# Minibinder substitutions against the protein phosphatase 2A regulatory B subunit

Target sequence: MFLGEIEEILDVIEPSQFQRIEEDLFRQIAKCVSSPHFQVAERALYFWNNEYIMNLIEENSNVVLPIMFPALYRISKEHWNQTIVALVYNVLKTFMEMNSKLFDELTANYKSERQKEKKKEKDREDLWKKLDRLEMSNRRNKKS

Starting binder sequence: SNARRRAINRGLERRLRRFQRMLARLLAADRGGASREAIRMRRLRIKIILVIIEDHREKIAAN

In silico complex, binder last:
Amino acid sequence: MFLGEIEEILDVIEPSQFQRIEEDLFRQIAKCVSSPHFQVAERALYFWNNEYIMNLIEENSNVVLPIMFPALYRISKEHWNQTIVALVYNVLKTFMEMNSKLFDELTANYKSERQKEKKKEKDREDLWKKLDRLEMSNRRNKKS
Amino acid sequence: SNARRRAINRGLERRLRRFQRMLARLLAADRGGASREAIRMRRLRIKIILVIIEDHREKIAAN
């Protein structure tokens, strides 16, 4: 519902005006796509059915695609909801057709950043295990 | 010519008034108790309309 009102404004926006707000707009749309609420995520994905908006996105793909890609690619790989995953695949296919070189670059960058995040998670997990062992040792000392 | 410039400005002013009315309606429709998402989306709509209004004002001033 909220996105429908924004879509009405975008239907009459000029391309130069779109460029001034595209970053804020698509950062918010990426949040909507990532929403745990199915109806919010689904509605956000319907933006890509609007021919005029798609033309604006294509002309600004170097800005819009990097903003949207992490959220969309993650959903496609983590199988959060099969109906949403199917809609996300359609959007990702459109991105690939729109700018295949950028799409390949974003895919490679996401995989690199994901590996860094997994390492950080493992390092934090290892730290918690170490702290947990120290806490157990302190308990034994106090009881004895 | 001056006539052409005035015609262009009348068109820009008509569009400006439409967006100003849209902004006024949005501001008057205060939604107390709205979710965090609803608040963010309302702010985004306001920002977009303000950018469009400012762009029209700049074009009128430059013409």
């Amino acid at each position: 519902m909220f996105l429908g009102e924004i879509e009405e404004i975008l239907d009459v926006i000029e391309p130069s005006q779109f460029q001034r707000i595209e970053e804020d707009l698509f950062r918010q749309i990426a949040k909507c796509v990532s929403s745990p609420h199915f109806q919010v995520a689904e509605r956000a994905l319907y933006f890509w059915n609007n021919e005029y908006i798609m033309n604006l996105i294509e002309e600004n793909s170097n800005v819009v695609l990097p903003i949207m890609f992490p959220a969309l690619y993650r959903i496609s790989k983590e199988h959060w909801n099969q109906t949403i995953v199917a809609l996300v695949y359609n959007v990702l296919k459109t991105f690939m057709e729109m700018n295949s070189k950028l799409f390949d670059e974003l895919t490679a960058n996401y995989k690199s950043e994901r590996q860094k995040e997994k390492k950080k998670e493992k390092d934090r997990e290892d730290l918690w295990k170490k702290l947990d062992r120290l806490e157990m040792s302190n308990r034994r000392n106090k009881k004895s | 010519s001056n006539a052409r410039r005035r015609a262009i400005n009348r068109g820009l002013e008509r569009r400006l008034r439409r967006f100003q009315r849209m902004l006024a309606r949005l501001l008057a429709a205060d939604r107390g108790g709205a979710s965090r998402e609803a608040i963010r989306m309302r702010r985004l709509r306001i920002k977009i309309i303000l950018v469009i209004i400012e762009d029209h004002r700049e074009k009128i001033a430059a013409n």

All structures and outcomes here are computed rather than measured, with each effect inferred by comparing predicted interfaces.

## 1. Candidate p.Val51Glu

The starting design is the first reference, meaning the best design so far. Val51, in its second helix, packs against target Arg20 and Ile21. Is complex formation favoured or disfavoured by p.Val51Glu?

Prediction: Strongly disfavoured. No reliable binding arrangement emerges, and the reference stays. Although target Arg20 offers an opposite charge, glutamate is longer and more polar than valine and may fit poorly against Ile21.

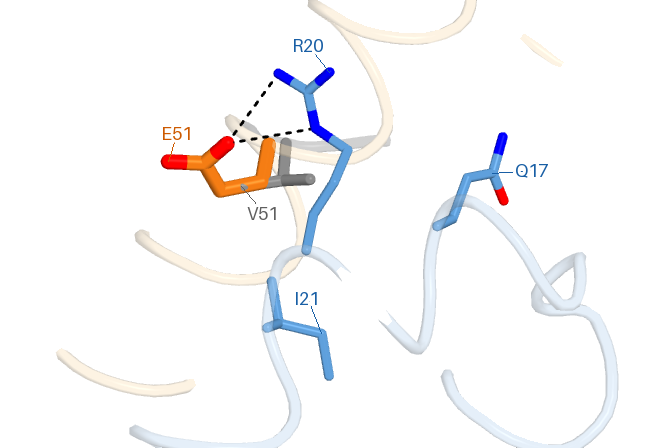
Binder p.Val51Glu beside target Gln17, Arg20 and Ile21, with the old side chain gray, the new one orange and target residues blue. Throughout, dashed lines are the polar contacts of just the one model drawn; the text counts only contacts that most of the models share.

## 2. Candidate p.Arg45Met

Binder Arg45, in the second helix, lies against target Glu5, Ile6 and Ile9 and forms a salt bridge with Glu5. In which direction does p.Arg45Met shift affinity?

Prediction: Neither; affinity is likely unchanged, and the reference stands. Met45 packs against target Phe2, Glu5 and Ile6. Binder Arg42 also reaches Phe2, while binder Leu44 leaves Ile6. Nonpolar packing may make up for the lost salt bridge.

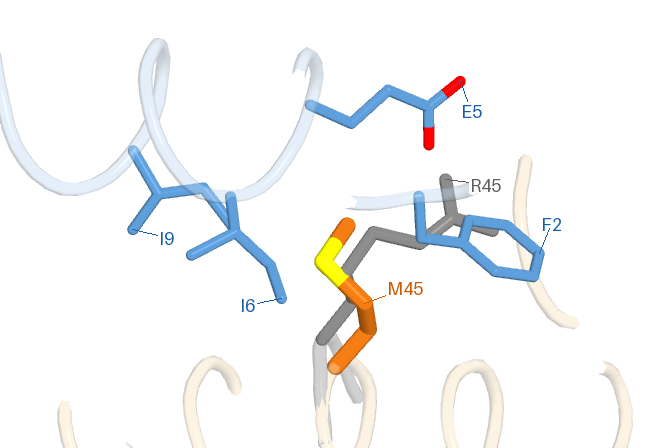
Binder p.Arg45Met with target Phe2, Glu5, Ile6 and Ile9.

## 3. Candidate p.Arg40Leu with p.Lys59Leu

In the binder's second helix, Arg40 sits near the similarly charged target Lys31, and Lys59 forms a salt bridge with Glu14 in a target loop. True or false: p.Arg40Leu with p.Lys59Leu weakens binding.

Prediction: True; binding is expected to be much weaker, so neither substitution is kept. The complex cannot be modelled with confidence. Losing the attraction to Glu14 may outweigh any relief from repulsion, but the two effects cannot be separated here.

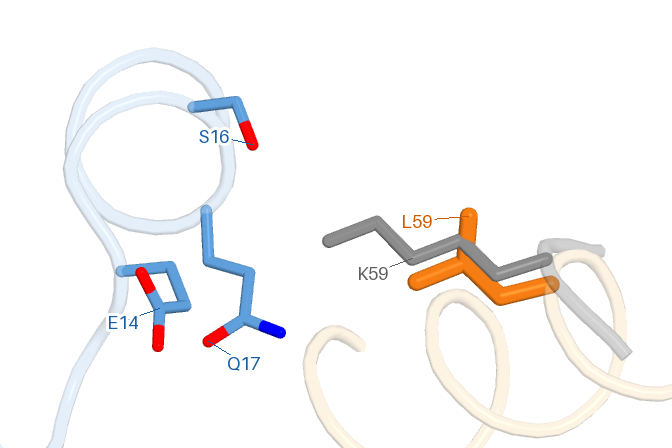
Binder p.Lys59Leu with target Glu14, Ser16 and Gln17.

## 4. Candidate p.Leu44Phe with p.Ile49Ala

Binder Leu44 nestles among target Ile6, Asp24, Leu25 and Gln28, while Ile49, further along the same helix, touches target Ile9. Do p.Leu44Phe and p.Ile49Ala together favour or disfavour the complex?

Prediction: They strongly disfavour it, and the reference is retained. The binder finds no dependable placement. A rigid ring could crowd the space leucine fills, and alanine could leave a gap beside Ile9; either or both may be responsible.

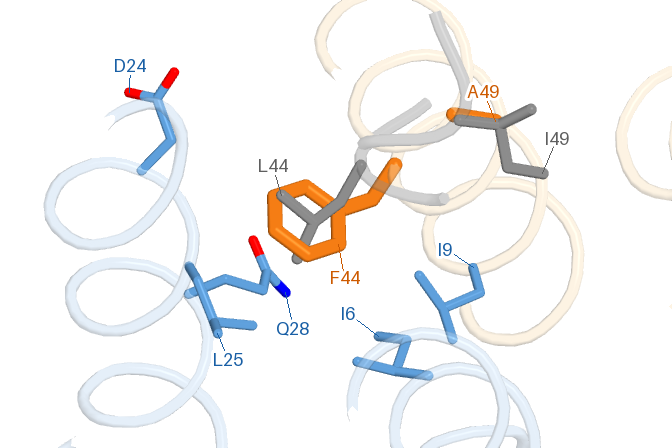
Binder p.Leu44Phe and p.Ile49Ala with target Ile6, Ile9, Asp24, Leu25 and Gln28.

## 5. Candidate p.Leu44Tyr with p.Ile52Tyr

Binder Leu44 contacts target Ile6, Asp24, Leu25 and Gln28. Two helical turns away, binder Ile52 rests on target Ile13 and Gln17. Which way does affinity move with p.Leu44Tyr and p.Ile52Tyr?

Prediction: Downward; affinity likely drops sharply, and the pair is discarded. The modelled docking is too uncertain to assign contacts. Bulky rings with polar tips may not fit sites that suit branched aliphatic side chains, though neither tyrosine can be singled out.

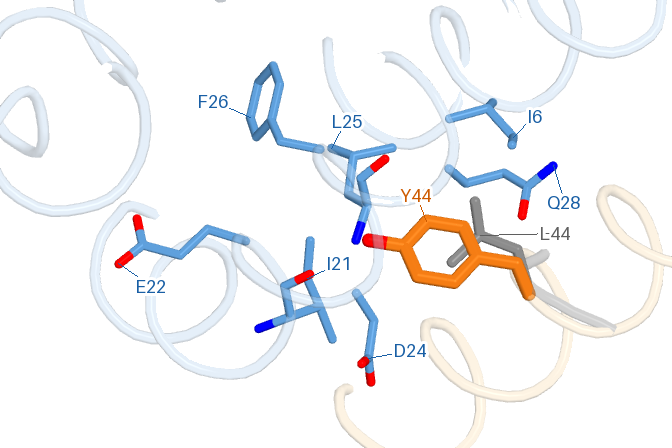
Binder p.Leu44Tyr, laid onto the earlier design's pose, with target residues including Ile6, Ile21, Asp24, Leu25 and Gln28.

## 6. Candidate p.Leu44Val with p.Arg45Lys

Binder Leu44 reaches target Ile6, Asp24, Leu25 and Gln28. Its neighbour Arg45 pairs with target Glu5 and lies along Ile6 and Ile9. True or false: p.Leu44Val with p.Arg45Lys makes a weaker binder.

Prediction: True; modelled binding weakens, and the reference holds. Val44 touches only target Gln28. Lys45 retains the Glu5 salt bridge and Ile6 contact and hydrogen-bonds to the backbone of target Phe2, but leaves Ile9. Binder Ile48 gains target Leu25, while binder Ala38 loses Phe2. Valine's shorter reach is a plausible cause, although lysine may contribute.

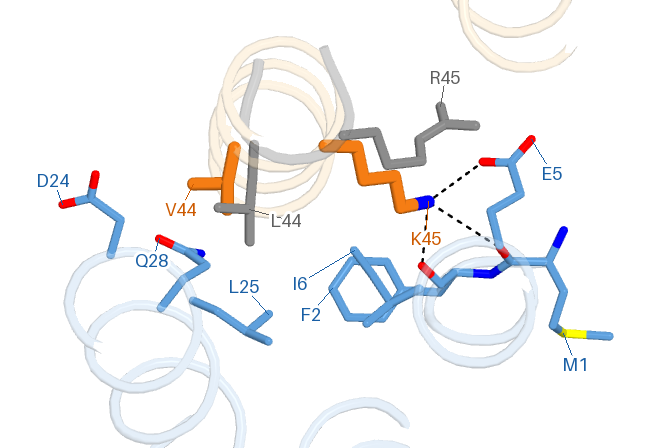
Binder p.Leu44Val and p.Arg45Lys with target residues including Phe2, Glu5, Ile6, Asp24, Leu25 and Gln28.

## 7. Candidate p.Ala38Gly

Ala38, early in the binder's second helix, touches target Phe2. Is complex formation helped or hindered by p.Ala38Gly?

Prediction: Neither; formation is essentially unaffected, so the reference keeps alanine. Gly38 only grazes Phe2, suggesting that the methyl group contributes little.

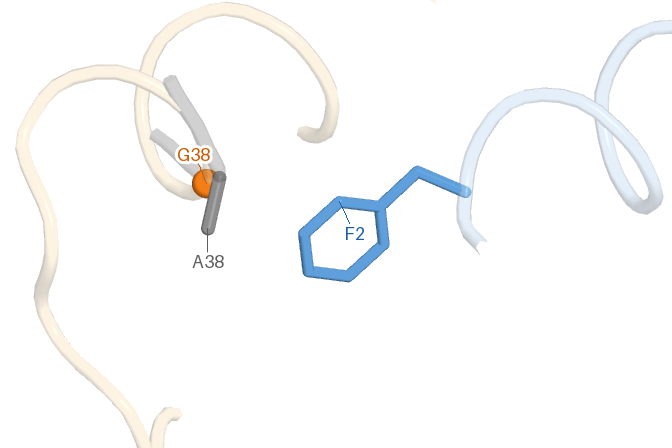
Binder p.Ala38Gly beside target Phe2.

## 8. Candidate p.Ile52Asn

Binder Ile52 packs against Ile13 in the target's loop and Gln17 in the following helix. In which direction does p.Ile52Asn shift affinity?

Prediction: Steeply downward, leaving the reference in place. No trustworthy bound structure results. Asparagine is of broadly similar size, but its amide needs hydrogen-bond partners and probably cannot replace the hydrophobic contact with Ile13.

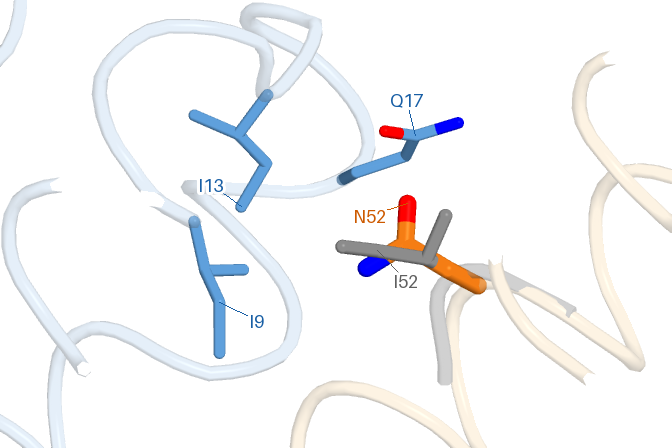
Binder p.Ile52Asn, laid onto the earlier design's pose, with target Ile9, Ile13 and Gln17.

## 9. Candidate p.Lys59Asn

Lys59, near the end of the binder's second helix, makes a salt bridge with target Glu14. True or false: p.Lys59Asn weakens binding.

Prediction: True; binding is expected to weaken, and lysine stays. Asn59 makes no lasting contact with the target. Binder Met22 also loses target Ile9, and binder Asp55 no longer sits near the negative Glu14. A long, positive side chain seems to help anchor this end, consistent with the earlier candidate containing Leu59.

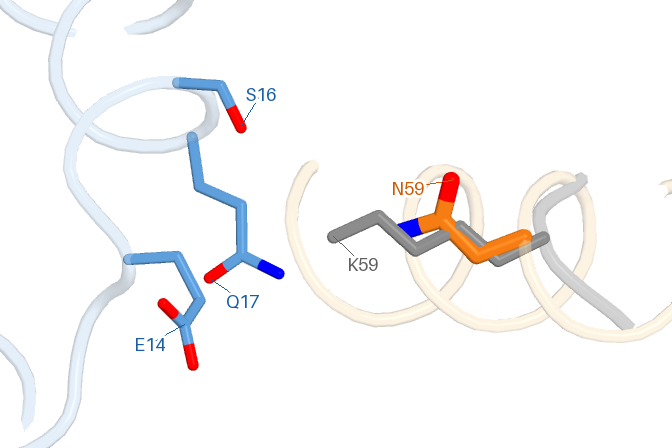
Binder p.Lys59Asn with target Glu14, Ser16 and Gln17.

## 10. Candidate p.Arg15Glu with p.Val51Leu

Arg15, in the binder's first helix, hydrogen-bonds to the backbone of target Val12. Binder Val51 meets target Arg20 and Ile21. Is the complex favoured or disfavoured by p.Arg15Glu with p.Val51Leu?

Prediction: Heavily disfavoured, and the reference is unchanged. The binder's position becomes uncertain. Glutamate cannot donate arginine's hydrogen bond, and leucine adds bulk, but this pairing does not reveal which matters.

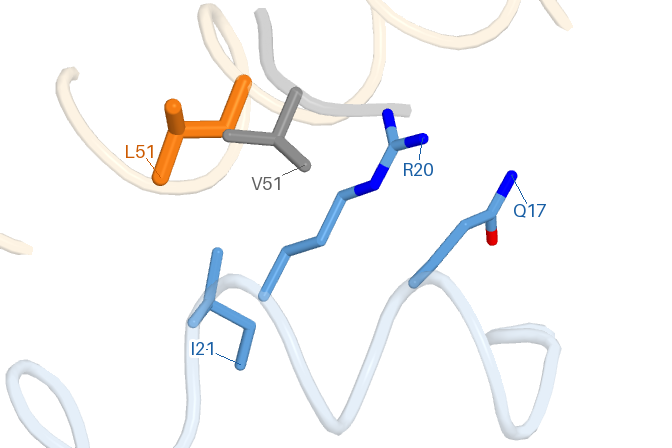
Binder p.Val51Leu with target Gln17, Arg20 and Ile21.

## 11. Candidate p.Ile49Arg with p.Asp55Phe

In the binder's second helix, Ile49 contacts target Ile9. Binder Asp55 packs against and hydrogen-bonds to target Gln17 and forms a salt bridge with Arg20, despite lying near Glu14. Where do p.Ile49Arg and p.Asp55Phe take affinity?

Prediction: Downward; affinity likely falls a long way, so neither is carried forward. No convincing complex is obtained. The pair puts charge at a nonpolar contact and a nonpolar ring at a polar one, and either mismatch could explain the result.

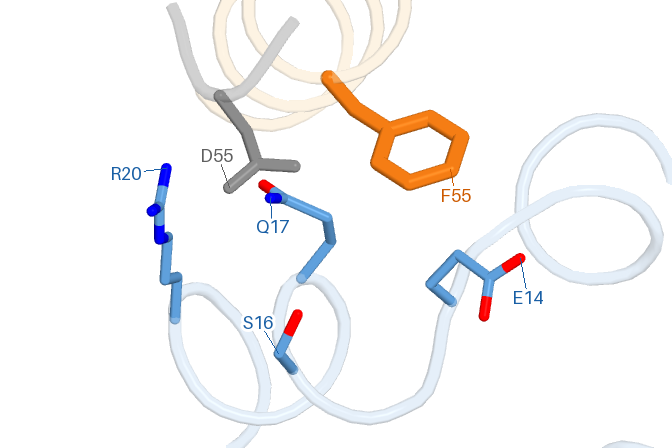
Binder p.Asp55Phe with target Glu14, Ser16, Gln17 and Arg20.

## 12. Candidate p.Val51Leu

Binder Val51 sits against target Arg20 and Ile21. True or false: p.Val51Leu on its own makes a weaker binder.

Prediction: True; modelled binding is far weaker, and valine stays. The docking is again unreliable. Since leucine is also nonpolar, this site probably needs valine's compact shape. This substitution could account for the outcome of candidate 10, leaving the effect of p.Arg15Glu unresolved.

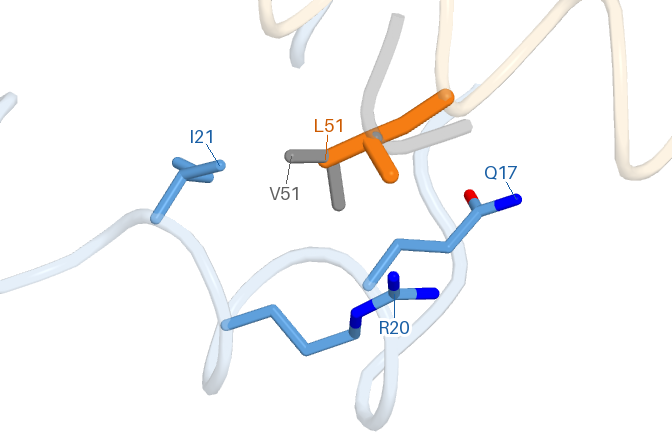
Binder p.Val51Leu shown with target Gln17, Arg20 and Ile21.

## 13. Candidate p.His56Asn

His56, in the binder's second helix, makes only glancing contact with target Gln17. Is complex formation favoured or disfavoured by p.His56Asn?

Prediction: Strongly favoured, and this candidate becomes the reference. Asn56 hydrogen-bonds to Gln17. The first helix also changes its contacts: binder Arg5 forms a salt bridge with target Glu14, and binder Ile8 and Leu12 meet target Val12. Binder Phe19, Met22 and Ala38 lose their packing against target Val12, Ile9 and Phe2, respectively. The small amide probably suits Gln17 better than a ring does, though the wider rearrangement may share in the gain.

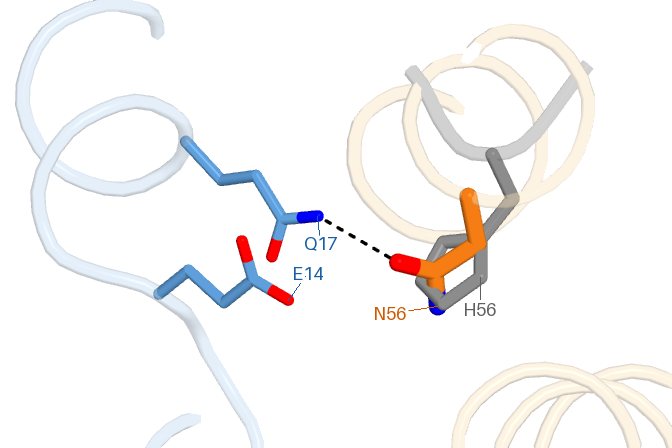
Binder p.His56Asn with target Glu14 and Gln17.

## 14. Candidate p.Arg42Ile with p.Arg45Ile

In the new reference's second helix, Arg42 just brushes target Phe2, while Arg45 packs against Phe2 and Ile6 and pairs with Glu5. In which direction do p.Arg42Ile and p.Arg45Ile shift affinity?

Prediction: Upward; affinity likely rises, and both join Asn56 in the reference. Both isoleucines contact Phe2, and Ile45 keeps Ile6 without the salt bridge. Binder Phe19 and Met22 also gather on Phe2, and binder Arg15 reaches target Ile9. Binder Leu12 leaves target Val12, and binder Glu37 loses its hydrogen bond to target Gln28. A hydrophobic cluster around Phe2 probably explains the gain, though neither substitution can be credited alone.

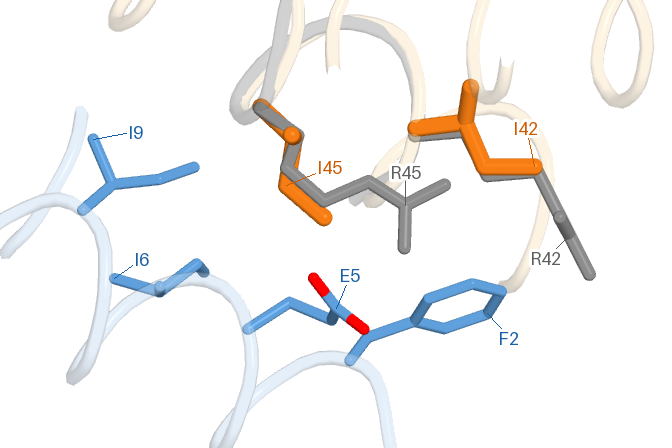
Binder p.Arg42Ile and p.Arg45Ile with target Phe2, Glu5, Ile6 and Ile9.

## 15. Candidate p.Arg5Tyr

Arg5, near the start of the binder's first helix, forms a salt bridge with target Glu14. True or false: p.Arg5Tyr weakens binding.

Prediction: False; modelled binding barely shifts, and the reference keeps arginine. Tyr5 lies against Glu14 and hydrogen-bonds to it, which may compensate for the lost charge pairing.

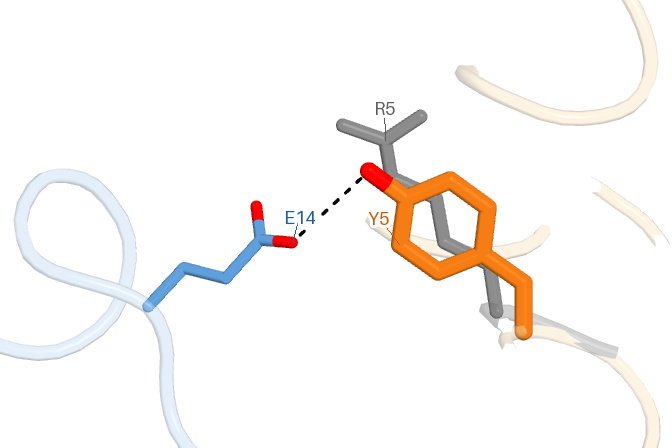
Binder p.Arg5Tyr beside target Glu14.

## 16. Candidate p.Arg15Lys with p.Ala38Glu

Binder Arg15 now forms salt bridges with target Glu5 and Glu8 and packs against Glu8 and Ile9. Binder Ala38 scarcely reaches target Phe2. Do p.Arg15Lys and p.Ala38Glu favour or disfavour the complex?

Prediction: Neither; formation is about the same, and the reference remains. Lys15 preserves the salt bridges and the Ile9 contact, and Glu38 rests against Phe2. Retaining the positive charge probably suffices at position 15, while position 38 again appears permissive.

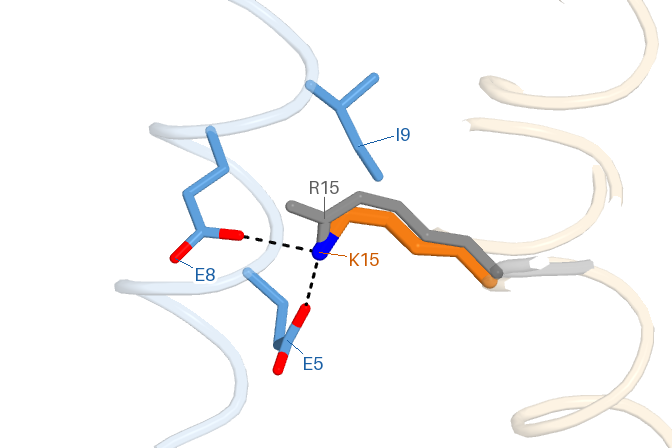
Binder p.Arg15Lys with target Glu5, Glu8 and Ile9.

## The best design and what the target wants

Candidate 14 is the best overall. It carries p.Arg42Ile, p.Arg45Ile and p.His56Asn and is predicted to bind much better than the starting design, with a confidently modelled interface.

Final binder sequence: SNARRRAINRGLERRLRRFQRMLARLLAADRGGASREAIRMIRLIIKIILVIIEDNREKIAAN

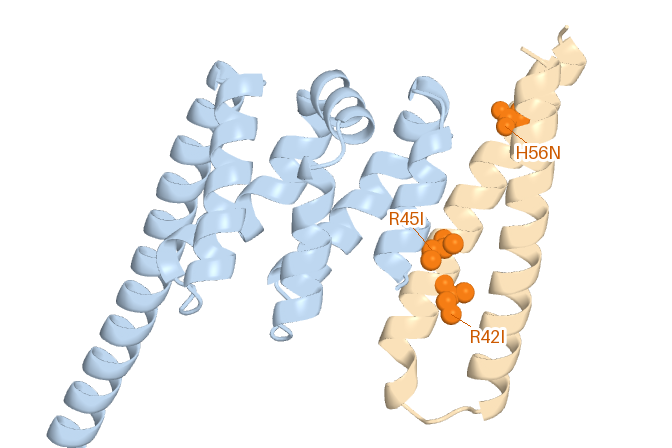
The whole final complex, with the target pale blue, the binder pale orange and side chains that differ from the start as orange spheres.

The predictions favour a nonpolar core along the binder's second helix: Leu44 against target Leu25 and Gln28, Ile48 and Val51 against target Ile21, Ile49 against target Ile9, and Ile52 against target Ile13. They also favour surrounding target Phe2 with hydrophobic side chains, here binder Phe19, Met22, Met41, Ile42 and Ile45.

Around this core, the models favour polar partners: a small amide at binder position 56 for target Gln17 and a long positive side chain at 59 for target Glu14. The best design also pairs binder Asp55 with target Arg20, binder Lys47 with target Asp24, and binder Arg15 with target Glu5 and Glu8. Binder positions 5 and 38 appear more forgiving.

The predictions argue against lengthening binder Val51, making Ile52 polar or removing the charge of Lys59. Resizing binder Leu44 or replacing Ile49 or Asp55 also looks risky, although that evidence comes only from paired substitutions.